Our target is an ArsR-family transcriptional regulator from Thermodesulfobacteriota, possibly just one domain of it, and our binder is a nanobody. Every structure and outcome we discuss comes from computation, with nothing measured at the bench.

Here is the target: MRAFIRVMKALSDPGRVKILKMLEHKSMCVCEIQSALKLAQPTVSKHLKTLEDAGLVTCRKQGLWVNYHLNETRENPYAAALLENLGDWLGDDPEVRGLLERLPHIRREDICRKS

And here is the starting nanobody: QVQLVESGGGLVQAGGSLRLSCAASGRIFDRYPMGWFRQAPGKEREIVGAISILGDETYYADSVRGRVTISRDYAQNTVYLQMNSLKPEDTAVYYCAAGRVYLLDRFEDPSRIKYWGQGTQVTVSS

Here is the predicted structure of the unmutated complex.
């Protein structure tokens, strides 16, 4: 029961749902997610931690960047099932569509500059 | 009934080129990574390659790497497979596919594919 409740709690936030819908389309670093949702880094990091603890997302290091993506493992069967269904949900939602239309224009080199 | 429709198959000489097209509904095109499989007679269906929803990543099977290119046309909801330097071993039925994967190399697992096209025959003569 604990694994099921963890997944349900992770999905009970509009910001976390938006993160999942974006990650269906591309892997993203924290600053890209910040730019897309207009949220502060600590808020995004907390959302990602919650999603990761629920088995919905994981990350991969690519060069200097930590890229988050939806979890491909089926270790938590509830998370795997929800990700499958979420892919068919909310595609016609105006807020999600607007977010996804902006996604190709979010470029880490323009937003996540290292100095 | 939502469909993937392949076109562009046919007969071509060895060393030649072909471009296959897959027209998809907007709901499939906008929401799924897409790609191509092929099935030669008496063999299992195998991956040729895949492209991410946004087109920023591609994946190619080792057997075709360097000879094929997958691209997306967002204005026409179409995915293309450009094949060059064709060999008789490339003779197969080619299937357009769409499937929910979050790492593009997982597209090679046919169980991840939700939508299949009807297939188009490619025949490469020697």
């Amino acid at each position: 029961m604990r694994a099921f409740i963890r997944v349900m709690k992770a999905l009970s936030d509009p910001g976390r749902v938006k993160i999942l819908k974006m990650l269906e389309h591309k892997s993203m670093c924290v600053c890209e997610i910040q730019s897309a949702l207009k949220l502060a880094q600590p808020t995004v990091s907390k959302h990602l931690k919650t999603l990761e603890d629920a088995g919905l997302v994981t990350c991969r290091k690519q060069g200097l960047w930590v890229n988050y993506h939806l979890n491909e493992t089926r270790e938590n069967p509830y998370a795997a099932a929800l990700l499958e269904n979420l892919g068919d949900w909310l595609g016609d939602d105006p807020e999600v569509r607007g977010l996804l239309e902006r996604l190709p224009h979010i470029r880490r080199e323009d937003i996540c500059r290292k100095s | 009934q939502v469909q993937l429709v392949e076109s562009g198959g046919g007969l071509v000489q060895a060393g030649g080129s072909l471009r296959l097209s897959c027209a998809a509904s907007g709901r499939i095109f906008d929401r799924y990574p897409m790609g191509w499989f092929r099935q030669a007679p008496g063999k299992e269906r195998e991956i040729v390659g895949a492209i991410s929803i946004l087109g920023d990543e591609t994946y190619y099977a080792d057997s075709v790497r360097g000879r094929v290119t997958i691209s997306r046309d967002y204005a026409q909801n179409t995915v293309y497979l450009q094949m060059n330097s064709l060999k008789p071993e490339d003779t197969a039925v080619y299937y357009c596919a769409a499937g929910r994967v979050y790492l593009l190399d997982r597209f090679e697992d046919p169980s991840r594919i939700k939508y299949w096209g009807q297939g188009t025959q490619v025949t490469v003569s020697s």

We number residues sequentially along each chain, without an antibody scheme. Let's see how the nanobody sits. In CDR2, Ile53 rests against the target's His25, and Leu54 against its His25, Lys26 and Leu103. In CDR3, Tyr102 lies on the target's Leu70, Glu72 and Leu83, while the binder's own Leu103 meets target Arg60, His69 and Glu72. Both of these CDR3 residues hydrogen-bond to Glu72 through their backbones.

Around them are polar contacts. Binder Arg106 leans on target Glu72, and Arg112 forms a salt bridge with it, though close to the target's like-charged Arg74. Target Asp88 pairs with the binder's Arg100 and Lys114 and hydrogen-bonds to Tyr32 in CDR1.

Each mutant carries substitutions in the binder and is compared with the parent, meaning the best design so far.

## Mutant 1: L54S, R112K

We begin with L54S and R112K, and predicted affinity falls. No reliable pose emerges, so we can only reason from the old contacts. Serine offers little of the surface that leucine lays against the target's His25, Lys26 and Leu103, and lysine may not reproduce arginine's bridge to target Glu72. Either could be responsible, and we keep the starting design.

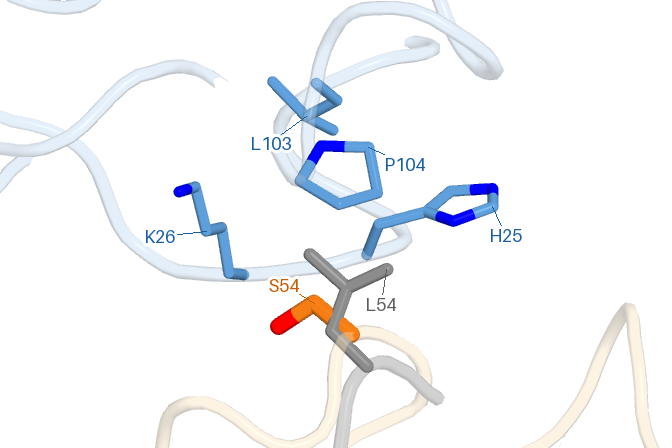
L54S, with the old side chain in gray, the new one in orange, and target His25, Lys26, Leu103 and Pro104 in blue. The close-ups each come from a single predicted structure, whose polar contacts are dashed; only those that persist from model to model count as bonds in the text.

## Mutant 2: R106K

R106K on its own is predicted to be beneficial. This CDR3 residue rests against target Glu72 both before and after. Lysine keeps a positive charge beside the glutamate, but the unchanged contact doesn't tell us why it is preferred. This mutant becomes the parent.

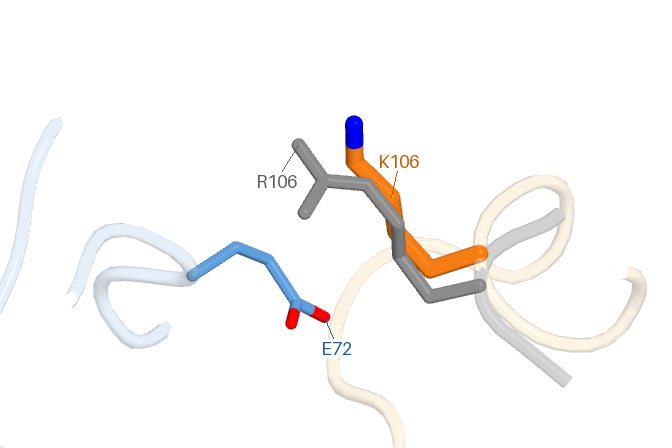
R106K beside target Glu72.

## Mutant 3: D30K, R31Q, D105E

Now take D30K and R31Q in CDR1, with D105E in CDR3. Predicted affinity rises. Position 30 only grazes target His25 either way, and position 31 trades a glancing contact with target Gly91 for similar ones with Gly87 and Asp88.

The clearer difference is at 105. Aspartate has no lasting contact, whereas glutamate, one methylene longer, forms a salt bridge with target Arg60. That extra reach is a plausible explanation, though we can't separate it from the CDR1 changes. All three carry forward.

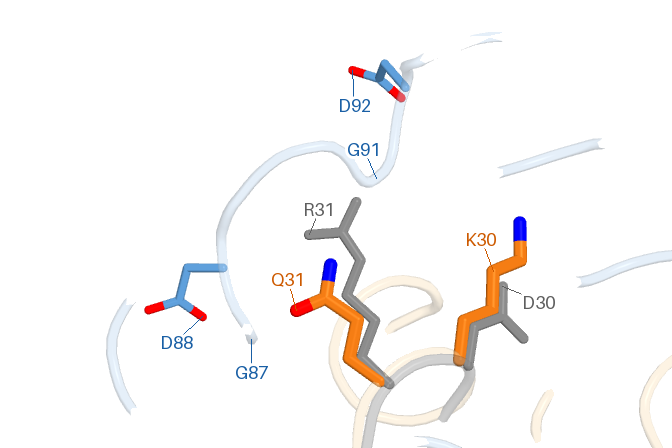
R31Q and D30K, with target Gly87, Asp88, Gly91 and Asp92.

## Mutant 4: P33V, G55V

The pair P33V and G55V is predicted to stabilize the complex. Position 33, in CDR1, stays out of regular contact. At 55, in CDR2, glycine has no steady partner, but valine settles against the target's His25, Lys26 and Leu103.

Notice how its neighbors adjust. Binder Ser52 gains a hydrogen bond to the backbone of target His25, and Ile53 lets go of that histidine. Leu54 leaves target Lys26 and picks up Leu100 and Pro104. CDR2 seems to cover this largely nonpolar patch better, although P33V could contribute indirectly. Both substitutions join the parent.

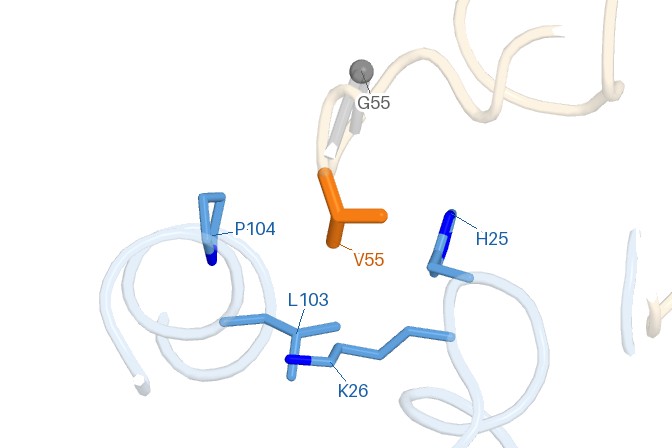
G55V with target His25, Lys26, Leu103 and Pro104, the old binder overlaid on the new pose.

## Mutant 5: L103P

With L103P, predicted affinity falls sharply. The binder's leucine fits against target Arg60, His69 and Glu72, and its backbone hydrogen-bonds to Glu72. Proline merely brushes that glutamate. It has less reach and no backbone NH, so it probably fails in both roles.

The nanobody also shifts. Its Ile28 and Gln31 find target Gly91, while Ser52 and Val55 lose His25. The parent stays.

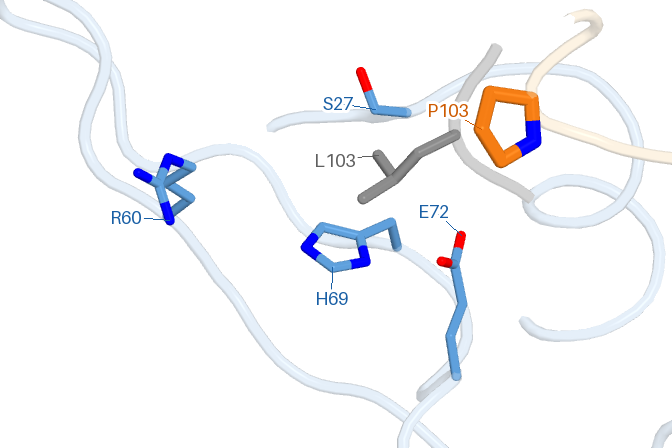
L103P near target Ser27, Arg60, His69 and Glu72.

## Mutant 6: S52Y, Y102T

Together, S52Y and Y102T are predicted to be strongly deleterious. Tyr52 rests on target His25 but lacks serine's hydrogen bond to its backbone. Thr102 still touches target Leu70 and Glu72, and hydrogen-bonds to the latter, but falls short of Leu83.

Elsewhere, binder Val55 loses His25, binder Leu103 loses its backbone bond to Glu72, and Arg100 loses a salt bridge that the parent makes with target Glu84. Added bulk in CDR2 and lost bulk in CDR3 may both matter. We keep neither.

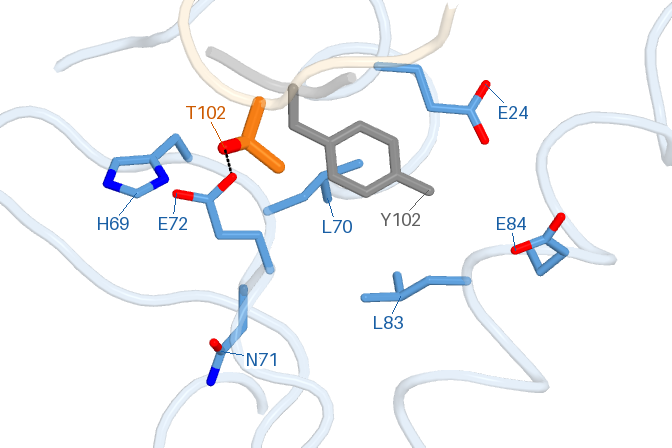
Y102T among target residues including Leu70, Glu72, Leu83 and Glu84.

## Mutant 7: Y102N

What about Y102N alone? It is predicted to destabilize the complex severely, and there is no dependable pose to inspect. Tyrosine spans the target's Leu70, Glu72 and Leu83, and a small polar amide is presumably a poor replacement for a ring against those leucines. Tyr102 stays.

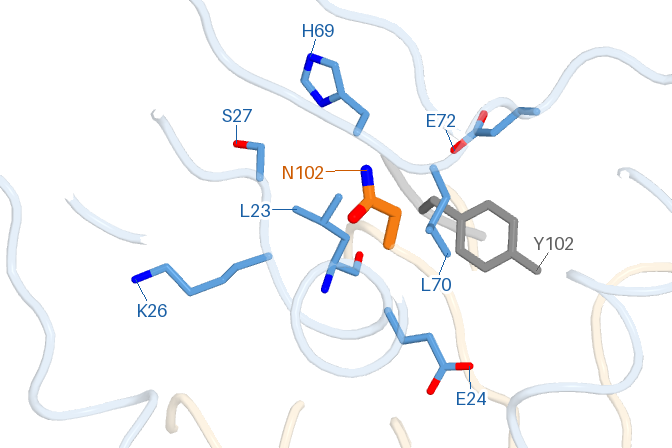
Y102N with nearby target residues, including Glu24, His69, Leu70 and Glu72.

## Mutant 8: L54Y, V101H

Next come L54Y and V101H, and predicted affinity falls steeply. The binder can't be placed with confidence. In the parent, Leu54 fits against target His25, Leu100 and Pro104, while Val101, in CDR3, just skims target Glu24 and Glu72. Either new ring could crowd its surroundings, so we discard the pair without knowing which.

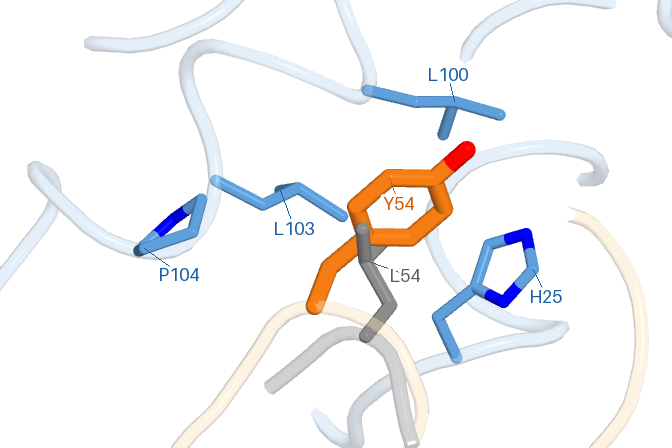
L54Y facing target His25, Leu100, Leu103 and Pro104.

## Mutant 9: E57L, V101Y, E105L

The combination of E57L, V101Y and E105L is predicted to be highly deleterious, again with no trustworthy pose. Leucine at 105 cannot form glutamate's salt bridge to target Arg60. The mutant also removes an acid that grazes target Lys26 from CDR2, and puts a large ring at 101. Lost charge pairing and crowding are both candidates. None of these is retained.

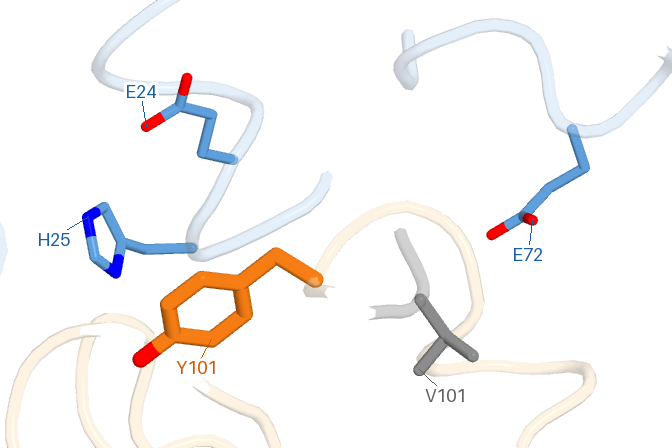
V101Y with target Glu24, His25 and Glu72, the mutant overlaid on the parent's pose.

## Mutant 10: Y102W, L103P

When Y102W accompanies L103P, predicted affinity is far lower. Tryptophan keeps contact with target Leu70 and Glu72 but not Leu83, and both backbone bonds to Glu72 disappear.

The binder shifts, bringing CDR1 against target Gly91 and Asp92, while Arg100 loses its bridges to target Glu84 and Asp88. Proline is already costly alone, so all we learn about tryptophan is that it doesn't rescue it. The parent is unchanged.

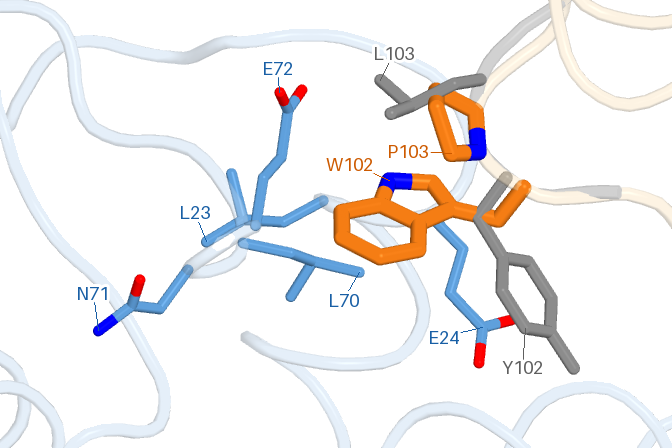
Y102W and L103P near target Glu24, Leu70, Asn71 and Glu72, the old binder overlaid on the new pose.

## Mutant 11: L54T, L103V

L54T plus L103V is predicted to destabilize the complex greatly, leaving its pose uncertain. Both swap leucine for a shorter, beta-branched side chain. Threonine may fall short of target Leu100 and Pro104, and valine of target Arg60 and His69. We hold on to both leucines.

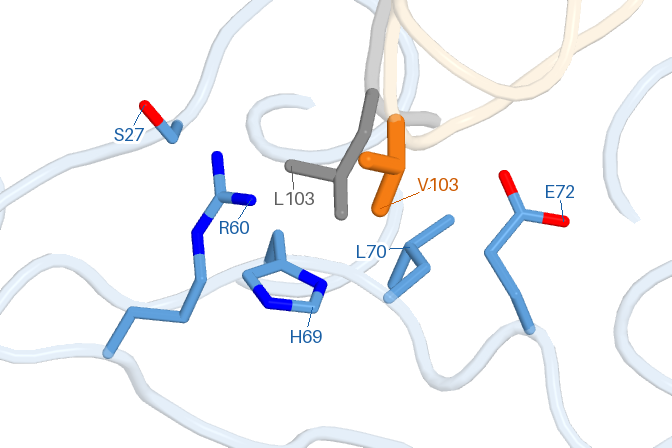
L103V with target Ser27, Arg60, His69, Leu70 and Glu72.

## Mutant 12: Y102F, E105Y

For Y102F with E105Y, predicted affinity falls a long way, and no convincing pose is found. Phenylalanine keeps the ring at 102 and drops only the hydroxyl, but tyrosine at 105 also removes the charge that pairs with target Arg60. So we can't conclude that the hydroxyl is essential. Both are set aside.

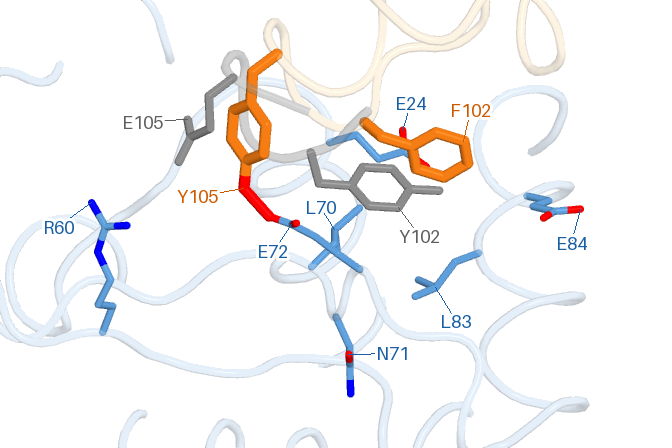
Y102F and E105Y, with target residues including Arg60, Leu70, Glu72 and Leu83.

## Mutant 13: L54H, V55S, Y102I

Here we have L54H, V55S and Y102I, a set predicted to be very deleterious. The pose is unresolved. Both hydrophobic CDR2 side chains around target His25 become more polar, and isoleucine lacks the flat ring that stretches from target Leu70 to Leu83. Any of these could account for the result, and the parent stands.

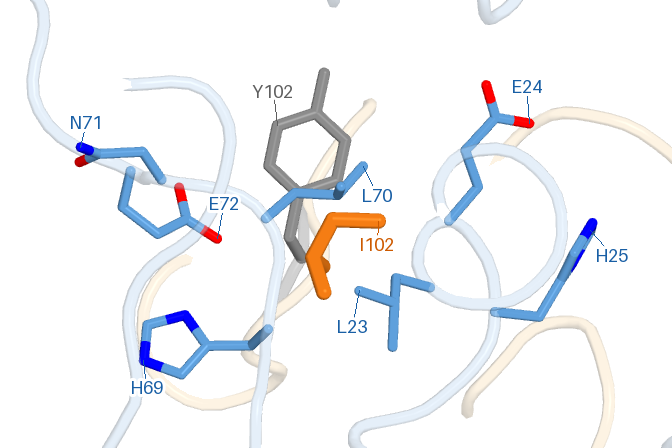
Y102I near target Glu24, His69, Leu70 and Glu72, the mutant overlaid on the parent's pose.

## Mutant 14: L54F

Make L54F by itself, and predicted affinity falls drastically, with no credible pose. Phenylalanine is hydrophobic too, so that property evidently isn't enough. The surface formed by target His25, Leu100 and Pro104 seems to suit leucine's size and shape, which would also fit the results with serine, threonine, histidine and tyrosine. Leu54 remains.

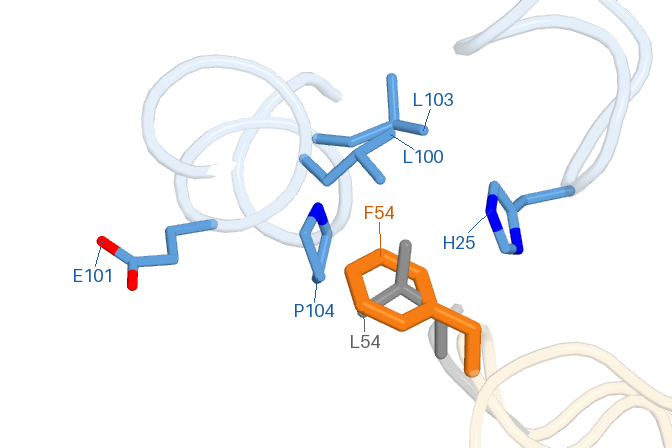
L54F beside target His25, Leu100, Glu101, Leu103 and Pro104.

## Mutant 15: Y32F, R100I, V101L

Y32F, R100I and V101L together are predicted to destabilize the complex substantially. We get no firm pose. In the parent, Tyr32 and Val101 touch the target only lightly. Arg100, however, bridges target Glu84 and Asp88, hydrogen-bonds to the Glu84 backbone and rests on Gly87. Isoleucine's side chain can make none of those polar interactions, so it is the likeliest cause, though never tested alone. We drop all three.

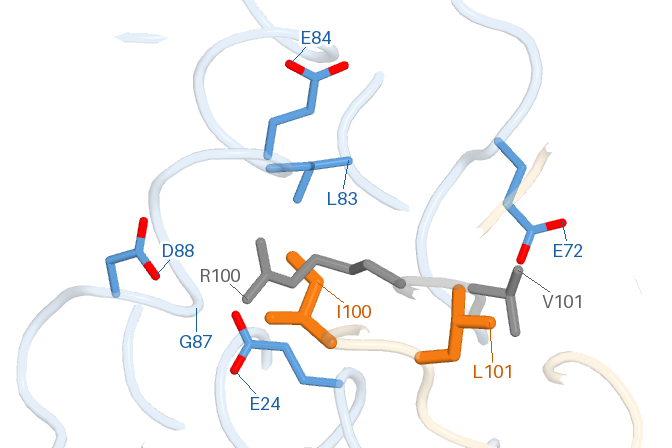
R100I and V101L, with target Glu24, Glu72, Leu83, Glu84, Gly87 and Asp88.

## Mutant 16: S52I, V55H, Y102W

With S52I, V55H and Y102W, the prediction is a large fall in affinity and no well-defined pose. Isoleucine has no hydroxyl to offer the backbone of target His25. Histidine is bulkier and more polar than the valine lying on target Lys26 and Leu103, and tryptophan may not fit as tyrosine does. We can't divide the blame, and we keep the parent.

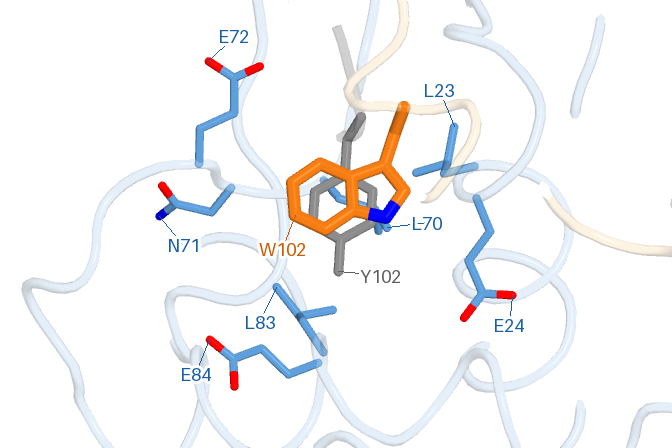
Y102W among target residues including Leu70, Asn71, Glu72 and Leu83.

## The resulting design

The best design overall is mutant 4, carrying D30K, R31Q, P33V, G55V, D105E and R106K. Its predicted affinity is far above that of the start, though confidence in the modelled interface is only moderate.

Here is its sequence: QVQLVESGGGLVQAGGSLRLSCAASGRIFKQYVMGWFRQAPGKEREIVGAISILVDETYYADSVRGRVTISRDYAQNTVYLQMNSLKPEDTAVYYCAAGRVYLLEKFEDPSRIKYWGQGTQVTVSS

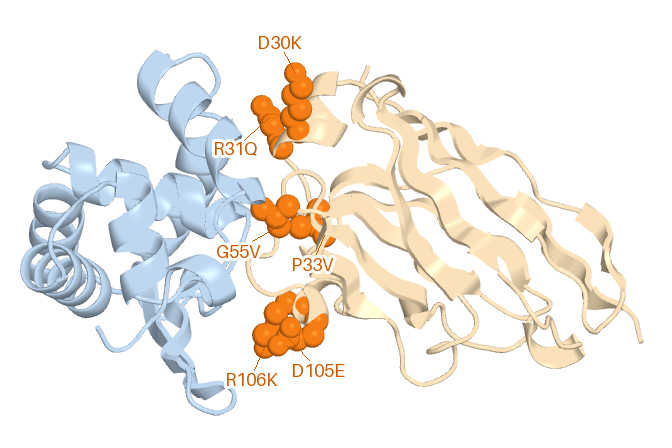
The final complex, with the target in pale blue, the binder in pale orange, and side chains that differ from the start as orange spheres.

So what does this target want? In CDR2, the predictions favor compact aliphatic side chains, Leu54 and Val55, over the target's His25, Lys26, Leu100, Leu103 and Pro104, with a small Ser52 bonding to the His25 backbone.

In CDR3, they favor tyrosine at 102 across target Leu70 and Leu83, and leucine at 103 against target Arg60 and His69, with both backbones bonded to Glu72. Around these they favor complementary charges: Arg100 for target Glu84 and Asp88, Glu105 for target Arg60, and Lys106 and Arg112 by target Glu72.

The clearest things to avoid, each tested alone, are phenylalanine at 54, asparagine at 102 and proline at 103. More tentatively, since the evidence comes from combinations, the predictions discourage other replacements at those positions, bulk at 52 or 101, polar residues at 55, and removing the charge at 100 or 105.